# Nanobody design against a Nocardia collagen triple helix repeat protein

Target sequence: MPTCEPGLYVPIPGPPGPPGLAGPPGPPGPPGSGGEAVIVTGAAGSVLSGHRAVVRRPDGTYLYASCDDPTHLTLPIGITANAALAGDPVQVVMFGEMTDPSWAWTPGPIFLGAAGALTQSVPSDPAVFLAQLAAATAATTLFVHRTPSIALT

Starting nanobody, numbered sequentially rather than by an antibody scheme: QVQLQESGGGLVQAGGSLRLSCAKSGRTSSIEATGWFRQAPGKEREFVAAIRSDGSSTNYADSVKGRFTILRDKGMNTAYLQMNSLEPEDTAVYYCAADRTAGGGLRFYDFWGQGTQVTVSS

This is the structural model for those sequences.
């Protein structure tokens, strides 16, 4: 039942990548460079990992989006394509296809979870809104298309 | 935080089998996906297999499809990689990884183990 955990959980990006993997910062790999997309660039408001849901704040910075934060309901939400340190540029897919060879989606909707998570479980308590951010069209492919959010209270 | 510990590596002859284990501890209830990766000497780390935490979906690299199986034991917070029909090309350090988002992907898993060596002799 932990699809939307309270915000005390600080997402700590893993340590500088484990042996053999480059650290989180970087563009999507070749398999993740799928077709045309609407991608915007802005400043990360905190440390952000790739493939996470983020809100665009009024000051133009990006932070992890969370289904338990009602202030995120009306803000633009997209999915990061790269990791970024606070203050660094982050690319955010607002619409279009993303691919990754290690994904294991079940075709169907992808929802906003807590602290930037993407989930295919319908969020429950303490979620305060439901937002579909994307649809998985195949195990390794999603299409970012934010639908209207539904308040849960 | 989540800690991951791999075990079960070792030396095996070509055509043999081996089962790797990944024990997860800490705040594991937030994990949405678990994966296995490997890195051979002089090569980049590559994806091997992934499983959703609820067991609903799995994915495999083409090079291991039909030979490797990713499994999980929900009650023990353990993921497994059953490796059959091993070939010398499977020789690598195998890493377990876990992610708080189902969409972490190849490069963005949150938590990583330290790896276990698998050596396949001909």
């Amino acid at each position: 039942m932990p699809t939307c955990e309270p915000g005390l959980y600080v997402p700590i990006p893993g340590p500088p990548g484990p042996p053999g993997l480059a650290g989180p910062p970087g563009p999507p790999g070749p398999p993740g460079s799928g077709g045309e997309a609407v991608i915007v660039t802005g400043a990360a408001g905190s440390v952000l990992s790739g493939h996470r849901a983020v809100v665009r704040r009024p000051d133009g910075t990006y932070l992890y989006a969370s289904c338990d934060d009602p202030t995120h309901l009306t803000l633009p939400i997209g999915i990061t394509a790269n990791a970024a340190l606070a203050g660094d540029p982050v690319q955010v897919v607002m619409f279009g296809e993303m691919t990754d060879p290690s994904w294991a989606w079940t075709p169907g909707p992808i929802f906003l979870g807590a602290a930037g998570a993407l989930t295919q479980s319908v969020p429950s308590d303490p979620a305060v809104f439901l937002a579909q951010l994307a649809a998985a069209t195949a195990a390794t492919t999603l299409f970012v298309h934010r639908t209207p959010s539904i308040a849960l209270t | 935080q989540v800690q991951l510990q791999e075990s079960g590596g070792g030396l095996v002859q070509a055509g043999g089998s081996l089962r790797l284990s990944c024990a997860k501890s800490g705040r594991t209830s937030s994990i949405e996906a678990t994966g296995w990766f490997r890195q051979a000497p002089g090569k980049e780390r590559e994806f091997v297999a992934a499983i959703r935490s609820d067991g609903s979906s799995t994915n495999y690299a083409d090079s291991v499809k039909g030979r490797f199986t990713i499994l999980r034991d929900k009650g023990m917070n353990t993921a497994y990689l059953q490796m059959n029909s091993l070939e010398p090309e499977d020789t690598a350090v195998y890493y377990c990884a876990a992610d708080r988002t189902a969409g972490g992907g190849l490069r963005f898993y949150d938590f990583w183990g330290q790896g276990t060596q698998v050596t396949v002799s001909s």

All structures and binding effects described here came from computation, not from experiment.

## Design 1: p.Gly103Phe

The p.Gly103Phe variant's predicted affinity for the target fell sharply. In the parent, this CDR3 glycine hydrogen-bonded through its backbone to target His51 and Trp103. The variant could not be placed reliably on the target. A backbone lying so close to the surface probably left little room for a benzyl group, and Gly103 was kept.

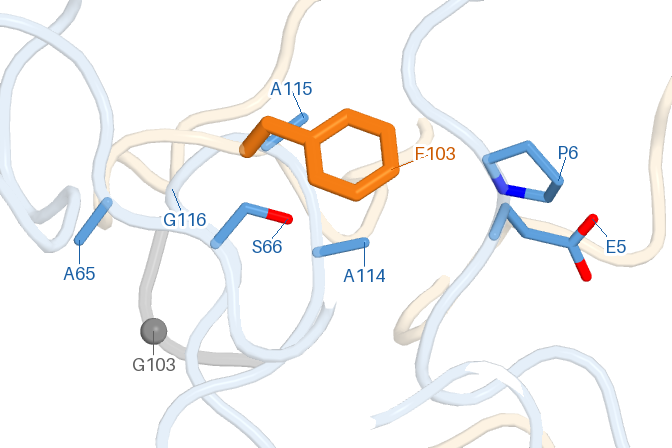
p.Gly103Phe overlaid on the parent's pose, with the old side chain gray, the new one orange and target residues, including Ala114, Ala115 and Gly116, blue. These views use one predicted model apiece and draw its polar contacts as dashes; some don't hold up in repeat predictions, and the text doesn't count them.

## Design 2: p.Leu106Gly

The computed verdict on p.Leu106Gly was strongly beneficial, and it became the parent. Leu106, in CDR3, had made backbone hydrogen bonds to target Asp100 and Ser102, and glycine kept only the latter.

The binder also shifted. Its CDR2 Arg52 gained a hydrogen bond to target Thr106 and lay against Gln120. Binder Thr101 traded target Arg52 and Ala117 for Trp105, which binder Ala102 no longer touched. Removing the leucine side chain may have let the loop settle more comfortably.

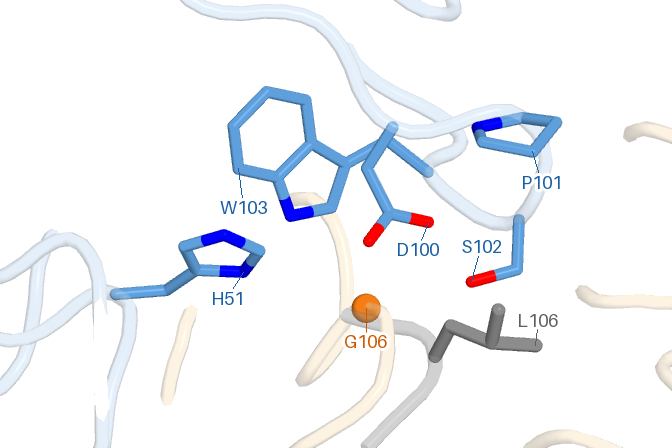
p.Leu106Gly with target Asp100, Pro101, Ser102 and Trp103.

## Design 3: p.Phe108Ile

Taken alone, p.Phe108Ile was predicted to bind much less tightly than the parent. Phe108 of CDR3 had rested against target Gly50, His51, Asn82 and Ala83, with a backbone hydrogen bond to target Arg52. Isoleucine gave no dependable binding arrangement. Although also hydrophobic, its shorter, branched side chain probably could not cover this patch as a flat ring did.

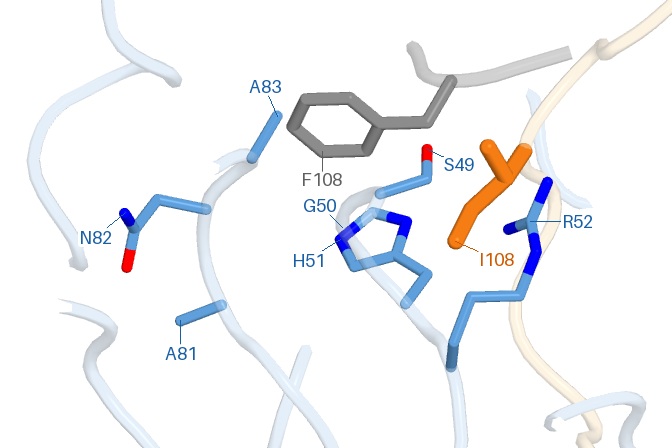
p.Phe108Ile overlaid on the parent's pose, with target Gly50, His51, Asn82 and Ala83.

## Design 4: p.Gly106Val

With p.Gly106Val, the modelled binder gripped the target far worse. The parent's Gly106 made a backbone hydrogen bond to target Ser102, whereas the variant's position was uncertain. Both valine and leucine thus trailed glycine here, suggesting that this part of the loop needed either space or glycine's backbone freedom.

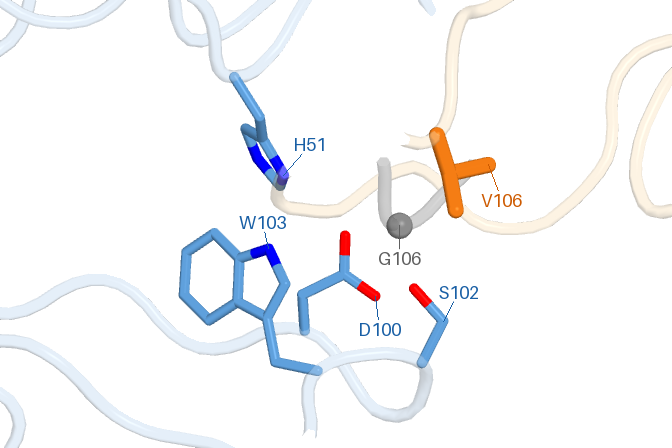
p.Gly106Val with target His51, Asp100, Ser102 and Trp103.

## Design 5: p.Thr101Ser

The p.Thr101Ser variant's predicted affinity increased, and the change was carried forward. Like the CDR3 threonine it replaced, serine touched target Leu118 and hydrogen-bonded to its backbone, although the contact with Trp105 disappeared. Further along the loop, binder Arg107 gained a salt bridge to target Asp100. Dropping a methyl group while keeping the hydroxyl may have eased the loop's fit against the Leu118 strand.

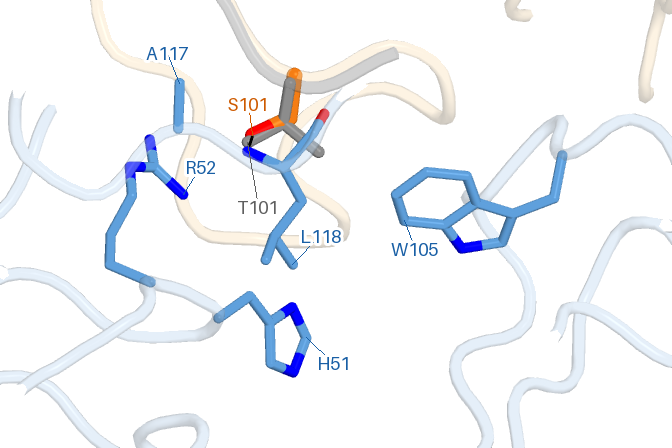
p.Thr101Ser with target Trp105, Ala117 and Leu118.

## Design 6: p.Tyr109Glu

For p.Tyr109Glu, the computed verdict was strongly detrimental. Tyr109 of CDR3 had only grazed target Arg52 and Ser102, yet the glutamate variant had no well-defined place on the target. Such light contacts did not explain the loss, though the ring may have supported the loop's own shape.

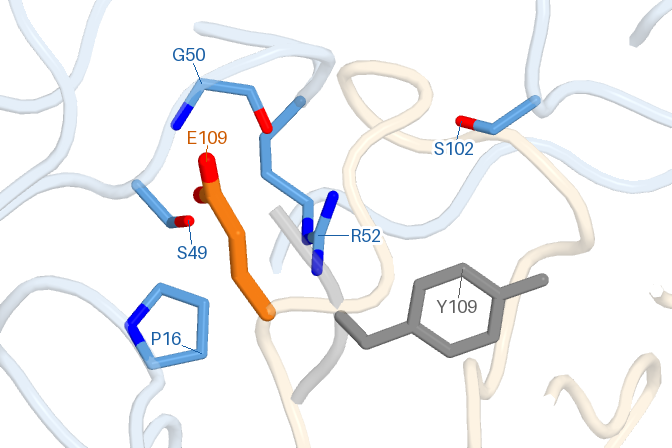
p.Tyr109Glu overlaid on the parent's pose, with target Gly50, Arg52 and Ser102.

## Design 7: p.Gly103Leu

On its own, p.Gly103Leu was expected to bind far less tightly than the parent. By now, binder Gly103 made a backbone-to-backbone hydrogen bond with target Ala104. Leucine, like phenylalanine, left the complex unresolved, so the difficulty was not peculiar to an aromatic ring.

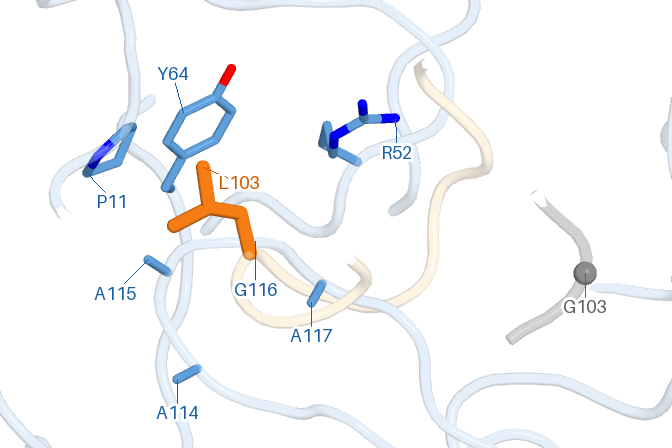
p.Gly103Leu overlaid on the parent's pose, with target Arg52, Ala114, Ala115 and Ala117.

## Design 8: p.Ser56Gln

With p.Ser56Gln, the modelled binder gripped the target about as well as before, and the parent was retained. Ser56 of CDR2 had hydrogen-bonded to target Thr106, which the longer glutamine merely brushed. That hydrogen bond apparently contributed little, as is common when water can serve as an alternative partner.

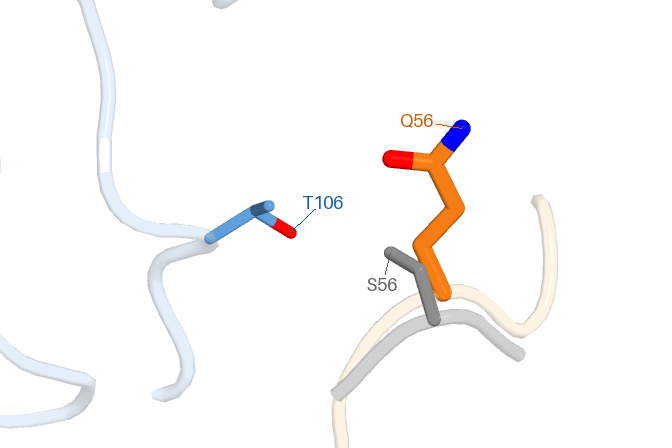
p.Ser56Gln with target Thr106.

## Design 9: p.Asp99Tyr

The p.Asp99Tyr variant's computed affinity dropped steeply. Asp99 of CDR3 had formed a salt bridge with target Arg52, and no trustworthy complex emerged with tyrosine. The change removed a complementary charge and added bulk, either of which could have caused the loss.

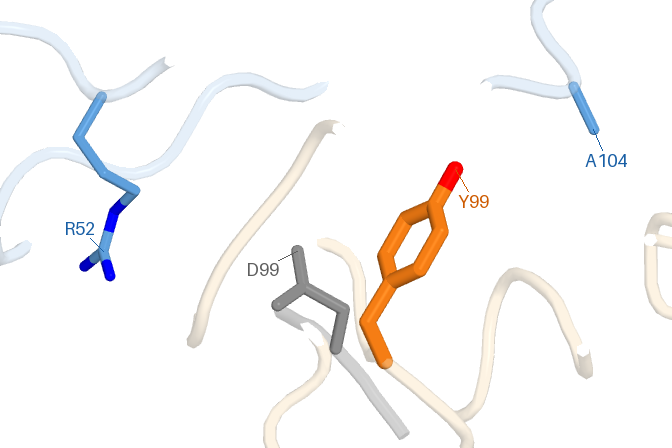
p.Asp99Tyr with target Arg52 and Ala104.

## Design 10: p.Gly103Val

The prediction judged p.Gly103Val highly detrimental. The parent's backbone bond from Gly103 to target Ala104 gave way to an uncertain placement of the whole binder. Even this smaller side chain was poorly tolerated, consistent with a tight space or a backbone conformation that favored glycine.

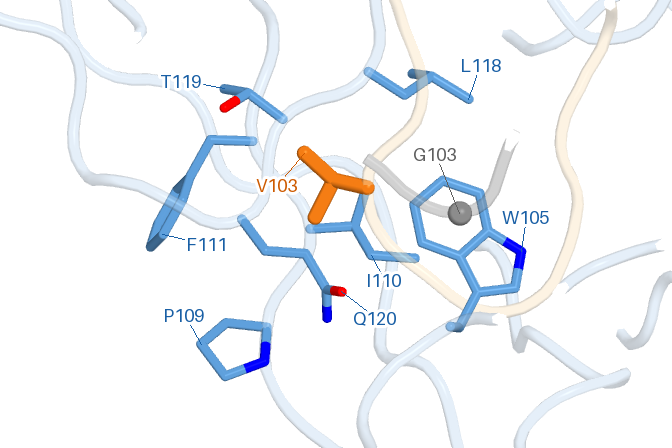
p.Gly103Val overlaid on the parent's pose, with target Trp105, Leu118, Thr119 and Gln120.

## Design 11: p.Gly105Ile

Taken alone, p.Gly105Ile was predicted to bind much more weakly than the parent. Gly105, another CDR3 glycine, had hydrogen-bonded through its backbone to target His51. The variant could not be positioned with any certainty. Isoleucine's branched side chain plausibly obstructed the close approach that this bond required.

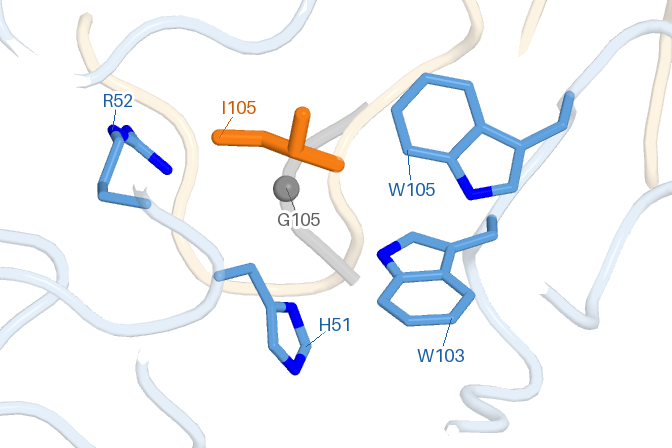
p.Gly105Ile with target His51, Arg52, Trp103 and Trp105.

## Design 12: p.Ser56Gln/p.Ser57Gly

With p.Ser56Gln/p.Ser57Gly, the modelled binder gripped the target better, and this pair of CDR2 changes entered the parent. Gln56 again replaced a hydrogen bond to target Thr106 with a glancing contact. Ser57 had touched target Ala104 and hydrogen-bonded to the backbones of Ala104 and Trp105, while Gly57 made no lasting contact. In CDR1, binder Glu32 regained a hydrogen bond to target Thr119 that the starting design had made.

Since p.Ser56Gln alone had been neutral, the gain probably required Gly57, either by itself or together with Gln56. The lost local contacts did not explain it, but a more flexible CDR2 may have let the binder seat better.

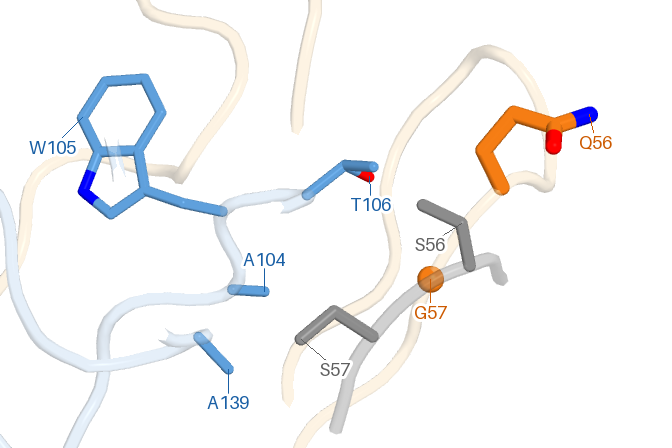
p.Ser56Gln/p.Ser57Gly with target Ala104, Trp105 and Thr106.

## Design 13: p.Arg100Gln/p.Tyr109Ile

The p.Arg100Gln/p.Tyr109Ile variant's predicted affinity decreased greatly. Arg100 of CDR3 had hydrogen-bonded to the backbones of target Ala114 and Ala115, despite lying near the like charge of target Arg52. Binder Tyr109 had made only faint contact with target Arg52 and Ser102. The variant lacked a convincing placement, so any relief of charge repulsion was evidently insufficient. Neither change could be blamed individually.

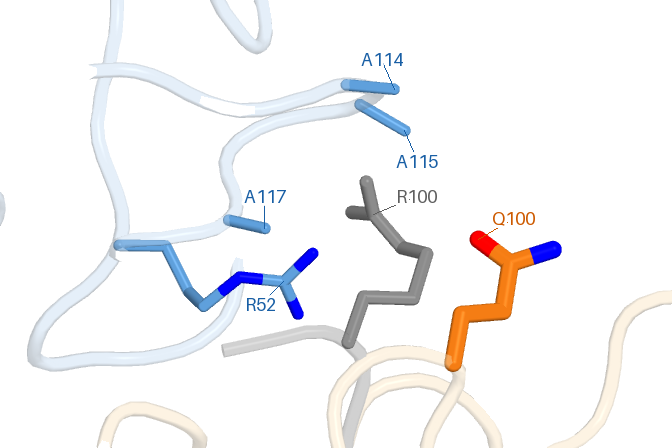
p.Arg100Gln with target Arg52, Ala114, Ala115 and Ala117.

## Design 14: p.Ser101Phe/p.Phe108Met

The computed verdict on p.Ser101Phe/p.Phe108Met was strongly detrimental. In the parent, Ser101 bonded to the target's Leu118 backbone, and Phe108 covered the patch around target His51 and Asn82. The variant's binding arrangement was indeterminate. One change replaced a small hydroxyl side chain with a ring, and the other replaced a ring with a flexible chain, so either or both could have been responsible.

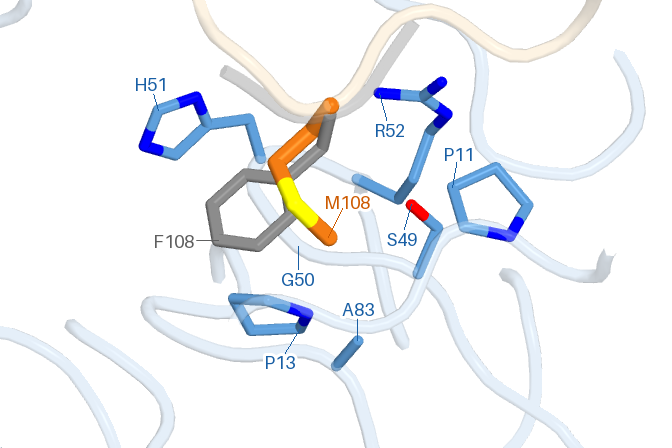
p.Phe108Met overlaid on the parent's pose, with target Gly50, His51, Arg52 and Ala83.

## Design 15: p.Ser101Asp

By itself, p.Ser101Asp was expected to bind far less tightly than the parent. Aspartate lost serine's hydrogen bond to the target's Leu118 backbone and only skimmed Ala117 and Leu118. The binder shifted, losing the hydrogen bonds from its Glu32, Arg100 and Gly106 to target Thr119, Ala114 and Ser102, respectively. Unlike serine or threonine, a charged aspartate cannot donate a side-chain hydrogen bond and is costly to bury, which probably made it a poor fit here.

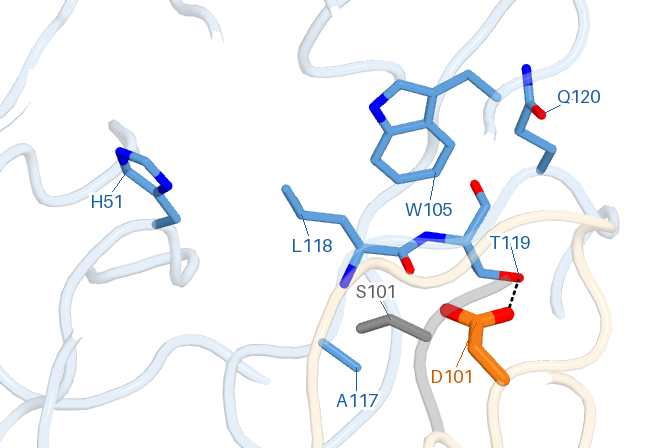
p.Ser101Asp with target Trp105, Ala117, Leu118 and Thr119.

## Design 16: p.Asn59Leu/p.Gly103Tyr

With p.Asn59Leu/p.Gly103Tyr, the modelled binder gripped the target far worse. Asn59 of CDR2 had hydrogen-bonded to the backbones of target Pro101 and Trp103 and lain against Ala104, the backbone partner of binder Gly103. No reliable complex was obtained. Leucine lacks asparagine's hydrogen-bonding amide, but the earlier results at position 103 suggested that tyrosine could have been enough to cause the loss.

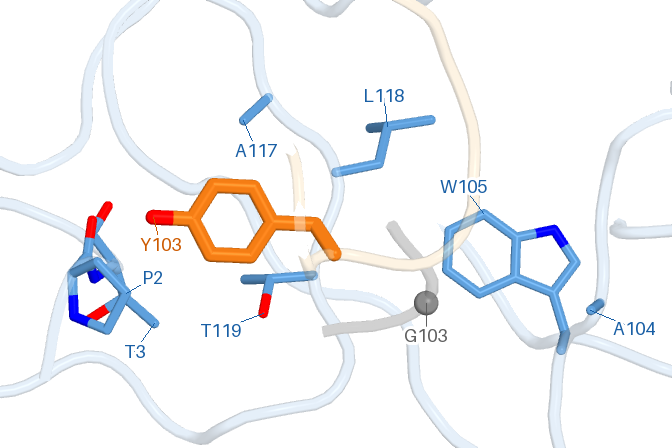
p.Gly103Tyr with target Ala104, Trp105, Leu118 and Thr119.

## The resulting binder

The best design was design 12, carrying p.Ser56Gln/p.Ser57Gly/p.Thr101Ser/p.Leu106Gly. It was predicted to bind far better than the starting nanobody, with a confidently modelled interface.

Final sequence: QVQLQESGGGLVQAGGSLRLSCAKSGRTSSIEATGWFRQAPGKEREFVAAIRSDGQGTNYADSVKGRFTILRDKGMNTAYLQMNSLEPEDTAVYYCAADRSAGGGGRFYDFWGQGTQVTVSS

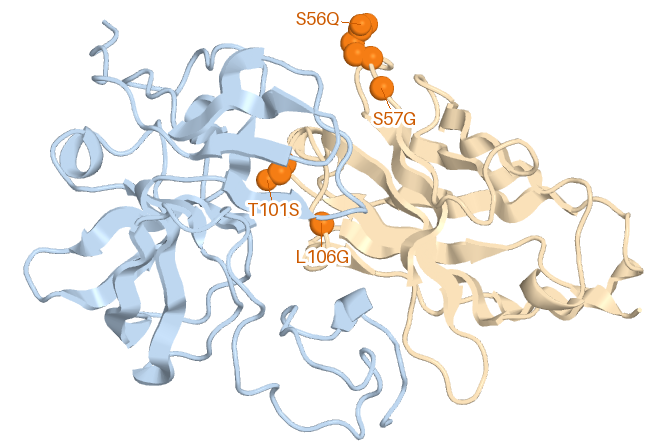
The whole final complex, with the target pale blue, the binder pale orange and the side chains that differ from the start as orange spheres.

## What this target wants from a binder

The predictions favored a CDR3 that brought its backbone close to the target, with glycines at binder positions 103, 105 and 106 bonding to target Ala104, His51 and Ser102. Position 101 did best with serine, whose small hydroxyl side chain suited the Leu118 strand, and position 108 with phenylalanine over target Gly50, His51, Asn82 and Ala83. Binder Asp99 and Asp110 paired with target Arg52, and binder Arg107 with target Asp100, although only Asp99 among these was varied.

Around this loop, binder Glu32, Arg52, Asn59 and Arg100 supplied hydrogen bonds, and framework Phe37, Arg45 and Phe47 added packing, but their individual worth was not isolated. CDR2 accepted serine or glutamine at position 56 and did better with the Gln56 and Gly57 pair.

The predictions argued against bulky or branched side chains at the three glycine positions, aspartate at 101, isoleucine at 108, and the loss of Asp99 or even the lightly engaged Tyr109. Every predicted gain included a smaller side chain, suggesting that this surface rewarded close fit more than added bulk.